Reading the interface of a minibinder against a YopX domain protein

The starting design was a helical minibinder of 79 residues: SLRRKVYDMFTPETLRRVLDGAGMPPADAIAFFVSVFLFENGPDAYDEDEVRRIVRELVDAYVRFRGNDEALVAYLRSQ

Its target was a bacterial YopX protein domain-containing protein, possibly a single domain of it: MGKKWPTNENIHIGGIFKETFRDECGSSCAFYQVVGKRAKTLVELRPIRGEDFVDETCNLGLGQVLVRPLPGQFFEDAEIITVGVCTPSAIDGRNWLHGRGEDSWRCFSEMRDGEIAHLSGYDGFYAIDKLKKEGKLPS

Modelled complex:
Amino acid sequence: MGKKWPTNENIHIGGIFKETFRDECGSSCAFYQVVGKRAKTLVELRPIRGEDFVDETCNLGLGQVLVRPLPGQFFEDAEIITVGVCTPSAIDGRNWLHGRGEDSWRCFSEMRDGEIAHLSGYDGFYAIDKLKKEGKLPS
Amino acid sequence: SLRRKVYDMFTPETLRRVLDGAGMPPADAIAFFVSVFLFENGPDAYDEDEVRRIVRELVDAYVRFRGNDEALVAYLRSQ
């Protein structure tokens, strides 16, 4: 008997993955951290918090906001998500994970150290308003 | 065959969802599609070299027929 491929051997506990959502209203993302591995082919993810911020590259009129993942900052109510492993990127070796069953098309992209995600449109405007209320942006 | 099963299940609509949503290059999106298919529907064991060839063949077909999903599907079904 052969083996199932790809395996989870190159997925690290504590590794960070993002799920991106894009539509006509803009883009957003969610972050996950690897908390376990099962069998040779499965990975366990927990959702983690992110931190919205802006710098001079953001066009606030388009709702552009930066988001960084916050390792270890788990949502207490969120269930562990068990996912499968994809063939790594042929371009840069980036790992990808995929959902299971009815969620098979959910795609989780490995984040490199220091990598930053982006919001835009409606979710970006919401983040801008929140940052203003928190005193992190001028009103 | 594994190749036939993969070709029969390939849908350009699903691939476009992955490409647009995740921002993957086509080669990565196709590898993602095949990975999901093998996980959900594949045999308990398979030849890794065969899988790599199937992915390359799909990438080549996608590039050859880009912008014409009907021709792509027709080509894959005929193989």
């Amino acid at each position: 008997m052969g083996k199932k491929w790809p395996t989870n051997e190159n997925i690290h506990i504590g590794g960070i993955f993002k799920e991106t959502f894009r539509d006509e209203c803009g883009s957003s993302c969610a972050f996950y951290q690897v908390v376990g591995k099962r069998a040779k082919t499965l990975v366990e993810l927990r959702p983690i918090r992110g931190e919205d911020f802006v710098d001079e590259t953001c066009n606030l009129g388009l709702g552009q906001v930066l988001v960084r993942p916050l390792p270890g900052q788990f949502f207490e109510d969120a269930e562990i998500i068990t996912v499968g492993v994809c063939t790594p990127s042929a371009i840069d070796g980036r790992n990808w994970l995929h959902g299971r069953g009815e969620d098979s098309w959910r795609c989780f992209s490995e984040m490199r150290d220091g990598e930053i995600a982006h919001l835009s449109g409606y979710d970006g405007f919401y983040a801008i308003d929140k940052l203003k209320k928190e005193g992190k942006l001028p009103s | 065959s594994l190749r036939r099963k993969v070709y029969d299940m390939f849908t350009p609509e699903t691939l476009r969802r992955v490409l647009d949503g995740a921002g993957m290059p086509p080669a990565d999106a196709i590898a993602f599609f095949v990975s999901v298919f093998l996980f959900e529907n594949g045999p308990d064991a398979y030849d890794e070299d065969e899988v790599r060839r199937i992915v390359r063949e799909l990438v080549d077909a996608y590039v050859r027929f880009r912008g014409n999903d009907e021709a792509l599907v027709a080509y894959l079904r005929s193989q």

All structures and binding outcomes here were computed, and none was measured.

The binder laid helix 3 across the target. Its Phe32, Val36 and Phe39 gathered around target His98, while its Asp28, Ser35 and Glu40 hydrogen-bonded to target loops. Helix 2 rested on target Trp105 and Cys107, the following loop on target Trp96 and Ile91, and helix 4 on target Trp5. At each step, a script swapped residues in the best design so far.

1. F32M+E40N+R52I changed three parts of the binder. Phe32 had packed against target Cys86, His98, Trp105 and Cys107, Glu40 had hydrogen-bonded to target Gly101 and Ser104, and Arg52 had rested on target Trp5. For binding, the combination was predicted to be detrimental. The variant could not be placed reliably, so no single swap could be blamed.

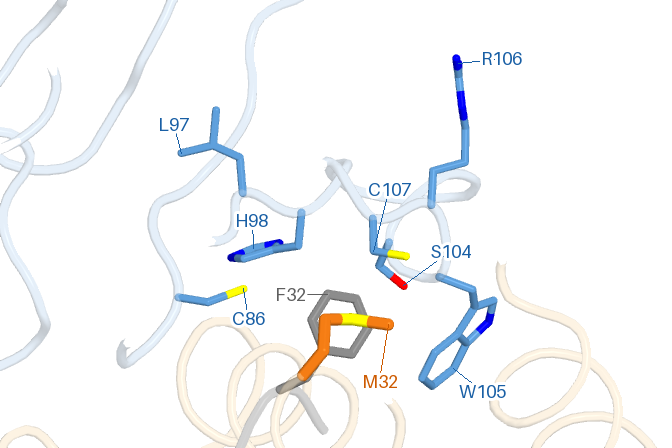
F32M near target Cys86, His98, Trp105 and Cys107, with the old side chain gray, the new one orange and target residues blue. Here and below, any dashes link polar atoms that lie close in one sampled model; the text goes by what most predictions agree on, which may be fewer bonds.

2. P25F+F39H replaced a loop proline touching target Ile91 and a helix 3 phenylalanine touching target Leu42, His98 and Arg100. Compared with the best design so far, its predicted binding was better, and both swaps were kept. Binder Phe25 still met target Ile91, while His39 lay against target Pro6, Gly84 and His98 and hydrogen-bonded to the last. Either that bond or the larger loop side chain may have helped.

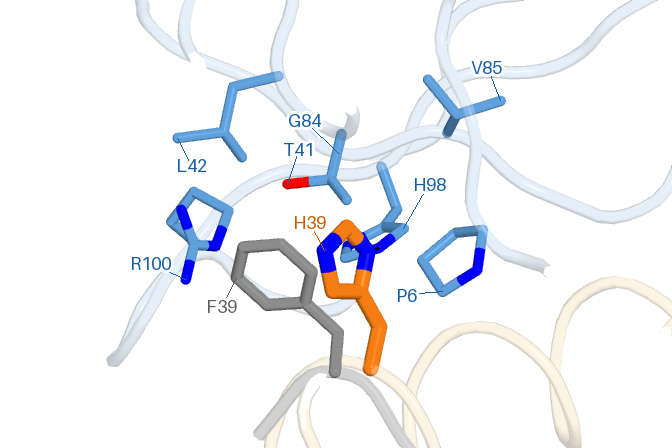
F39H beside target Pro6, Leu42, Gly84 and His98.

3. S35D altered a helix 3 serine that touched target Trp5 and Cys86 and hydrogen-bonded to the target's Thr87 backbone. Introduced into the best design so far, it produced a large gain in predicted binding and was carried forward. Asp35 kept the backbone bond, adding a hydrogen bond to the Thr87 side chain and a salt bridge with target Lys3. Its short carboxylate probably suited a site offering both hydrogen-bond donors and a positive charge.

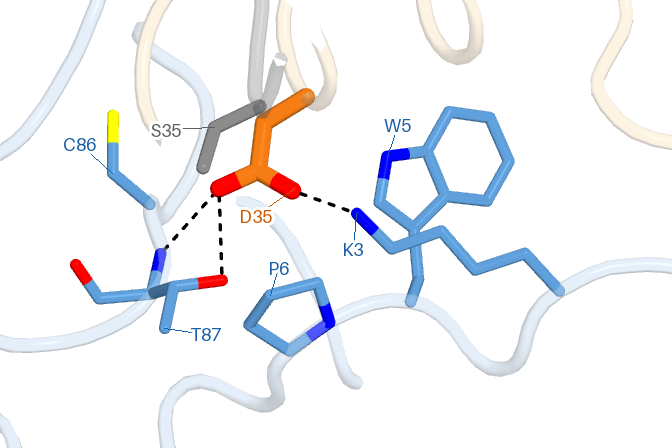
S35D beside target Lys3, Cys86 and Thr87.

4. D35L+H39T+E40Y fell along helix 3, where Asp35 had linked target Lys3 and Thr87, His39 had hydrogen-bonded to target Trp5 and His98, and Glu40 to the target's Gly101 backbone. In the modelled complex, this was a strongly affinity-reducing change. No dependable pose emerged. Leucine cannot make aspartate's polar bonds, though the other swaps may also have hurt.

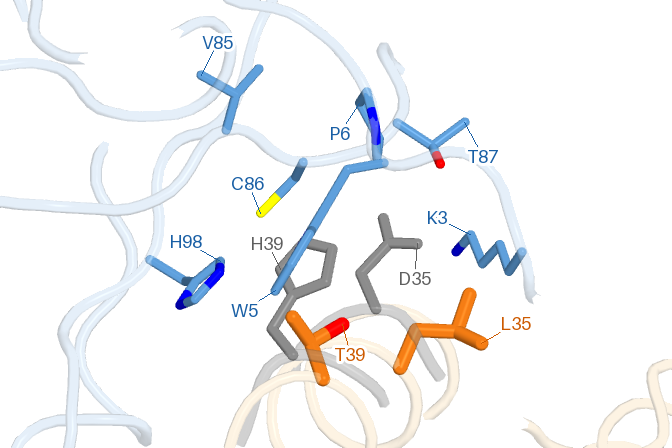
D35L+H39T overlaid on the earlier design's pose, near target Lys3, Trp5, Thr87 and His98.

5. F32I+D35N removed the binder's ring from target Cys86, His98 and Cys107 and neutralized the aspartate facing target Lys3. The pair was predicted to be highly detrimental to binding, and the binder's position became uncertain. Asparagine resembles aspartate in shape but cannot form a salt bridge, a possible cost alongside the lost ring.

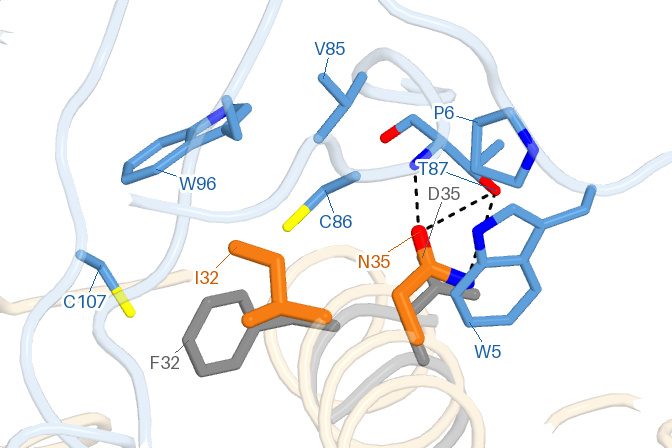
F32I+D35N near target Cys86, Thr87, Trp96 and Cys107.

6. D20R+F32Y+D35K changed binder Asp20, which grazed target Arg22 from helix 2, Phe32, which lay on target His98, and Asp35, the partner of target Lys3. Against the best design so far, predicted binding was judged far worse. There was no trustworthy pose, but both new positive charges replaced acids near basic target residues, making repulsion plausible.

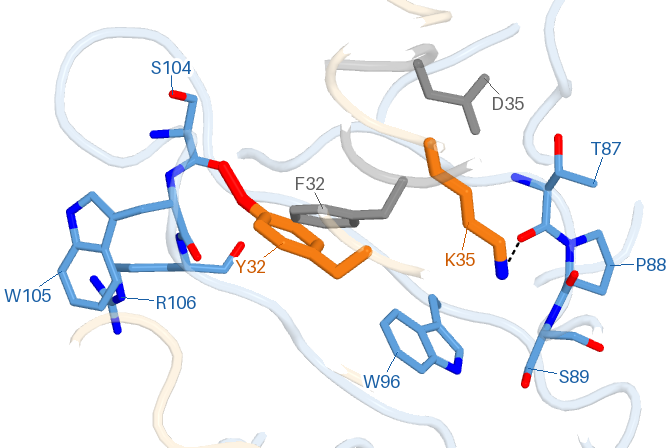
F32Y+D35K near target Thr87, Trp96 and Arg106.

7. R17I+D20E+V36P involved binder Arg17 on target Trp105, Asp20 near target Arg22, and Val36 on target His98 and Ser104. Together the swaps produced a large loss in computed binding. Ile17 and Pro36 still touched target Trp105 and His98 respectively, and the Glu20 backbone bonded to target Arg22, but binder positions 36 and 40 no longer packed against target Ser104. Proline lacks the backbone hydrogen a helix relies on and may have distorted helix 3.

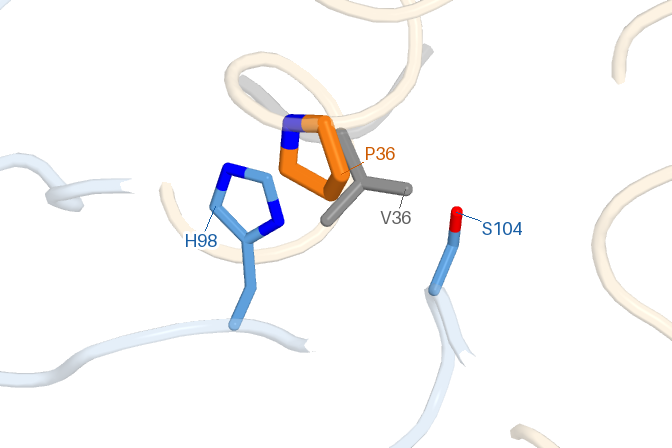
V36P beside target His98 and Ser104.

8. H39F restored the binder's original residue where histidine had hydrogen-bonded to target Trp5 and His98. In the modelled complex, this was a roughly affinity-neutral change, and His39 stayed. Phe39 packed against target Trp5, Leu42, His98 and Arg100, and binder Glu48 gained a salt bridge with target Lys3. These contacts apparently offset the lost bonds, which cautions against crediting histidine for step 2.

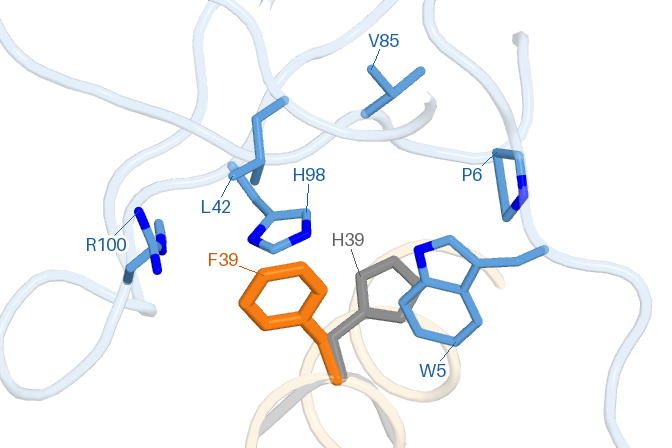
H39F among target Trp5, Leu42, His98 and Arg100.

9. V18I+D20N+E40M changed binder Val18, which brushed target Trp105 and Cys107, Asp20, which brushed target Arg22, and Glu40, which engaged target Arg100, Gly101 and Ser104. For predicted binding, the set was very detrimental. Ile18 and Asn20 remained marginal, Met40 only skimmed target Ser104, and binder Asp35 lost its bond to the target's Thr87 backbone. Methionine could not replace glutamate's hydrogen bond, which may have loosened helix 3.

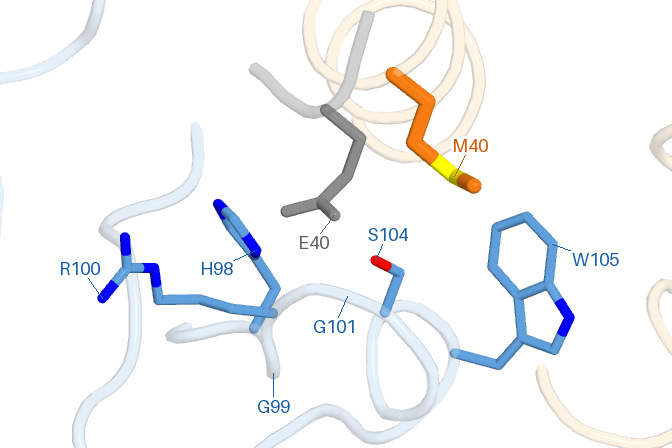
E40M near target Arg100, Gly101 and Ser104.

10. M24Y+H39R replaced the loop methionine on target Trp96 and Cys107 and the histidine on target Trp5 and His98. Beside the best design so far, its computed binding was far worse. Both new residues kept those partners, and Arg39 also bonded to the target's Val85 backbone. Binder Gly21 lost a hydrogen bond to target Arg22 and binder Glu40 left target Arg100, but the contacts did not clearly explain so large a drop.

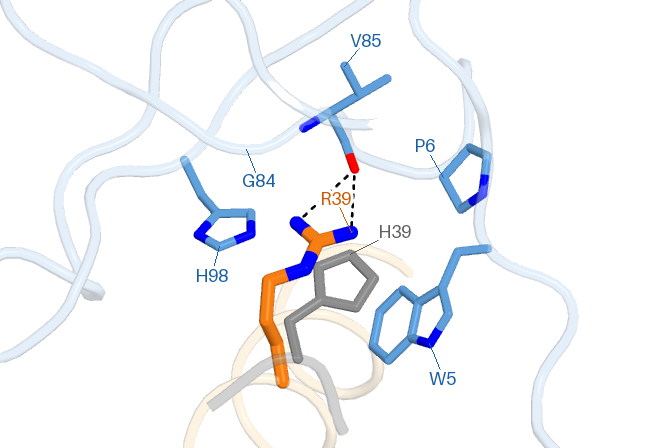
H39R beside target Trp5, Val85 and His98.

11. D20E+D44M changed binder Asp20, in faint contact with target Arg22, and Asp44, a loop residue without a consistent partner. Introducing them produced a large loss in predicted binding. No reliable placement was found, and the sparse original contacts offered no explanation.

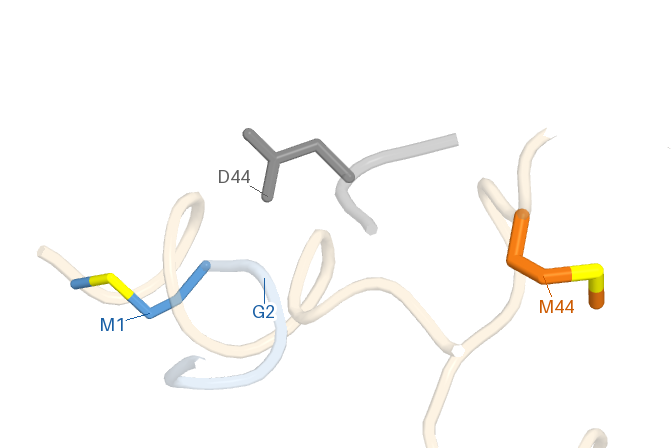
D44M overlaid on the earlier design's pose, near target Met1 and Gly2.

12. F25P+F32Y+E48W changed binder Phe25 on target Ile91, Phe32 on target Cys86, His98 and Cys107, and helix 4's Glu48 on target Lys3. In the modelled complex, this was an affinity-enhancing change, and all three swaps were kept. Pro25 and Trp48 retained their predecessors' partners. Tyr32 did too, while also reaching target Trp96 and hydrogen-bonding to the target's Arg106 backbone. Adding a hydroxyl without giving up the ring was a plausible benefit, although that swap was not isolated.

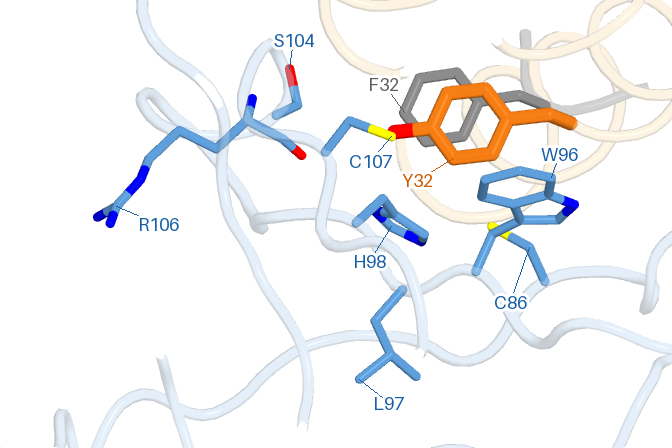
F32Y among target Cys86, Trp96, His98, Arg106 and Cys107.

13. M24R+D35E put a charge where binder Met24 lay on target Trp96 and lengthened the acid bonded to target Lys3 and Thr87. The pair was predicted to be severely detrimental to binding and gave no convincing pose. Glutamate may have been too long for the site, or arginine a poor substitute for a nonpolar contact.

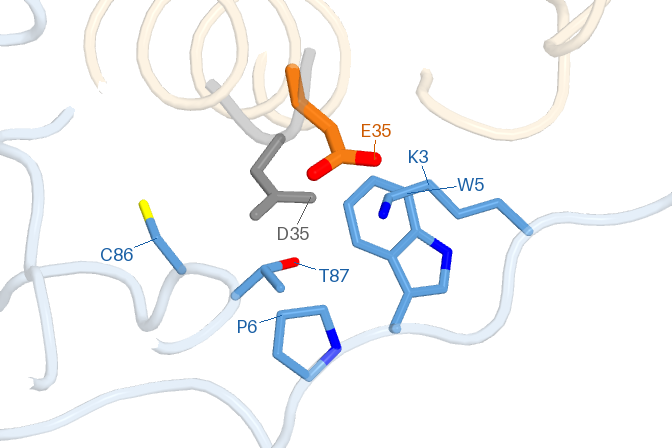
D35E overlaid on the earlier design's pose, near target Lys3 and Thr87.

14. D35N+P43V replaced the binder's salt-bridge partner for target Lys3 and a loop proline resting on target Trp5. Relative to the best design so far, predicted binding was far worse, with the pose unresolved. Asn35 had now appeared in two poor variants, suggesting that the charge mattered, though each carried another swap.

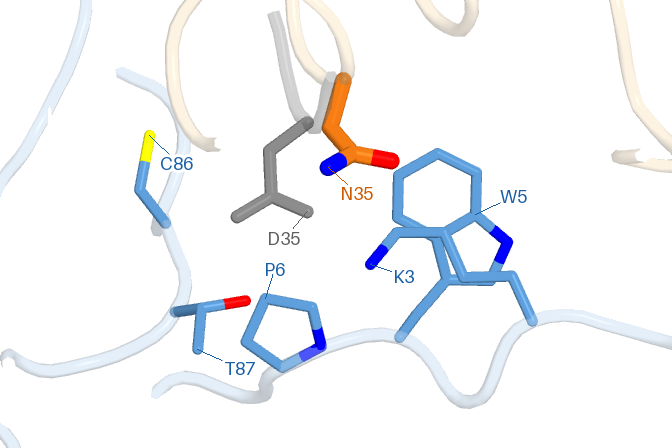
D35N overlaid on the earlier design's pose, near target Lys3, Trp5 and Thr87.

15. M24E+P43N made two binder loop residues polar: Met24 on target Trp96 and Pro43 on target Trp5. The swaps produced a large loss in computed binding, and no firm pose remained. The target's tryptophans probably favored nonpolar neighbors, and removing proline may also have loosened its loop.

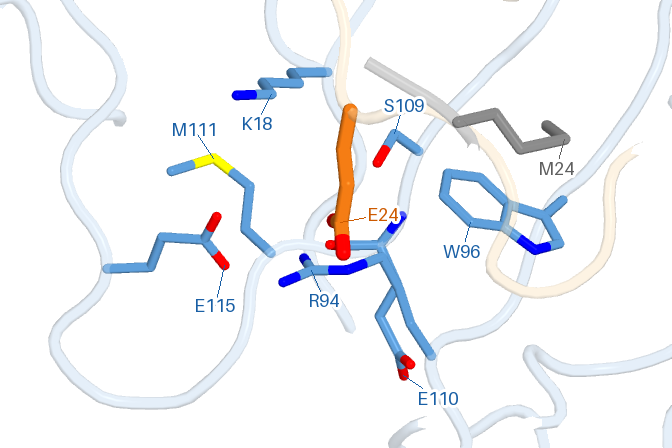
M24E overlaid on the earlier design's pose, near target Arg94 and Trp96.

16. M24F+D35A enlarged the binder residue on target Trp96 and trimmed the one bonded to target Lys3 and Thr87. This was predicted to be a sharply affinity-reducing change. The binder could not be positioned with confidence. Loss of the carboxylate seemed the likelier cause, although crowding by Phe24 remained possible.

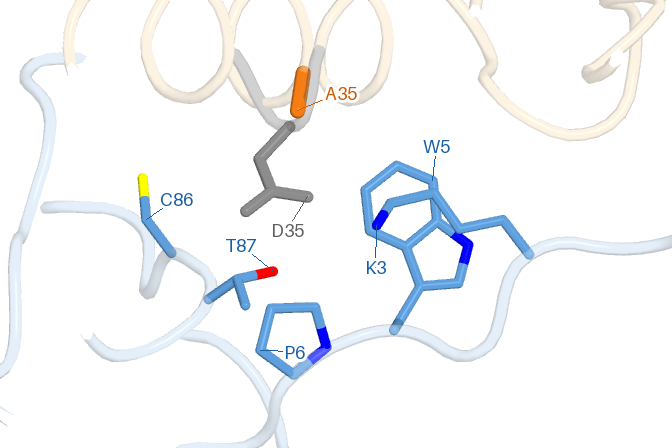
D35A overlaid on the earlier design's pose, near target Lys3, Cys86 and Thr87.

17. D28S shortened a helix 3 aspartate that hydrogen-bonded to target Ser89 and the backbone of target Ala90. For predicted binding, this swap alone was highly detrimental, leaving no credible pose. Serine probably lacked the reach and charge to hold that target loop.

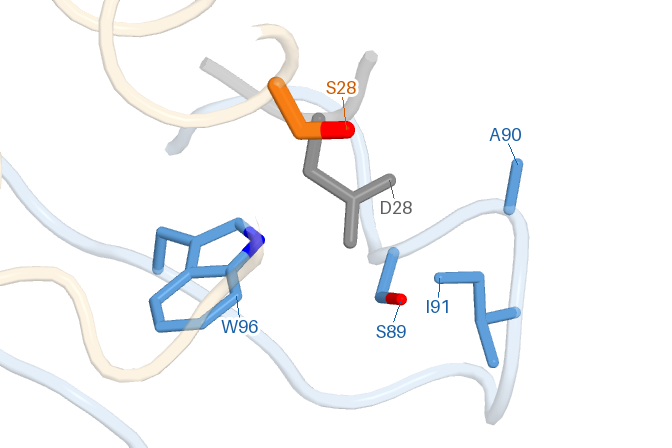
D28S overlaid on the earlier design's pose, near target Ser89 and Ala90.

18. D35S returned the starting serine to the position that touched target Pro6 and Cys86 and bonded to target Lys3 and Thr87. Compared with the best design so far, its computed binding was far worse, and its placement was uncertain. Mirroring step 3, this single swap strengthened the inference that the carboxylate anchored helix 3.

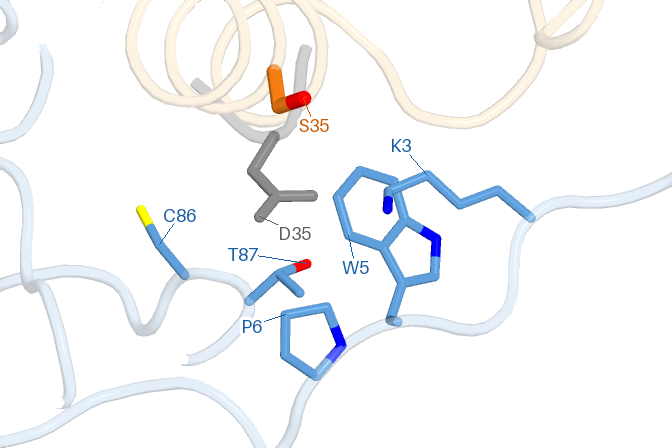
D35S overlaid on the earlier design's pose, near target Lys3, Pro6 and Thr87.

19. V18A+Y32R+E40D changed binder Val18 on target Cys107, Tyr32 amid target Cys86, Trp96, His98 and Cys107, and Glu40, bonded to the target's Gly101 backbone. Introduced together, they produced a large loss in predicted binding, without a dependable pose. Arginine probably fitted poorly where a ring had nestled, and the two shortened side chains may have fallen out of reach.

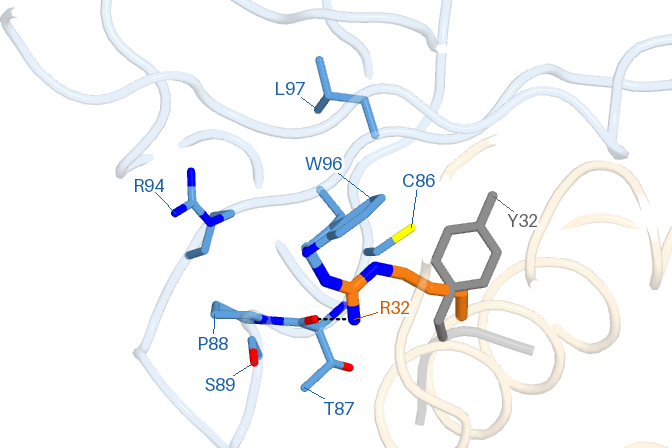
Y32R near target Cys86, Thr87 and Trp96.

The best design overall came from step 12: SLRRKVYDMFTPETLRRVLDGAGMPPADAIAYFVDVFLHENGPDAYDWDEVRRIVRELVDAYVRFRGNDEALVAYLRSQ

It differed from the start by F32Y+S35D+F39H+E48W and was predicted to bind far better, with a confidently modelled interface.

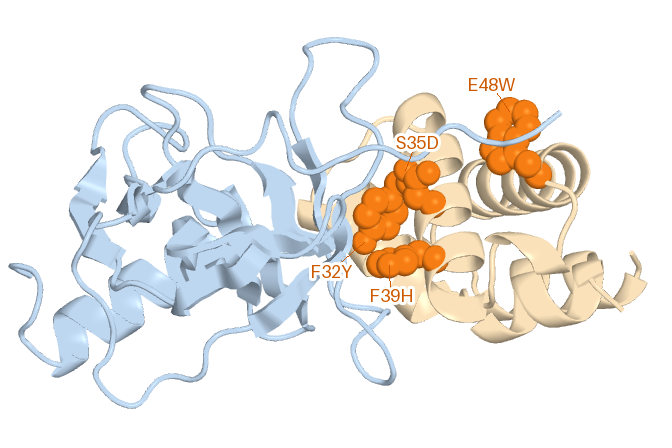
The whole final complex, with the target pale blue, the binder pale orange and side chains that differ from the start as orange spheres.

For this target, the predictions favored an interface carried by binder helix 3. The clearest evidence supported two aspartates: Asp35 facing target Lys3 and Thr87, and Asp28 facing target Ser89 and Ala90. At binder position 39, histidine and phenylalanine served about equally against target Trp5 and His98. Combined swaps gave weaker support for an aromatic ring, possibly best as tyrosine, at binder position 32, for glutamate at 40 reaching target Gly101, and for keeping binder Met24 and Pro43 against the target's tryptophans.

The predictions argued most directly against replacing either aspartate with serine, and every variant that gave up Asp35 fared far worse, even one with glutamate. Proline within helix 3, arginine at binder position 32 or 39, and a charge at 24 also looked worth avoiding, though each was tried only alongside other swaps.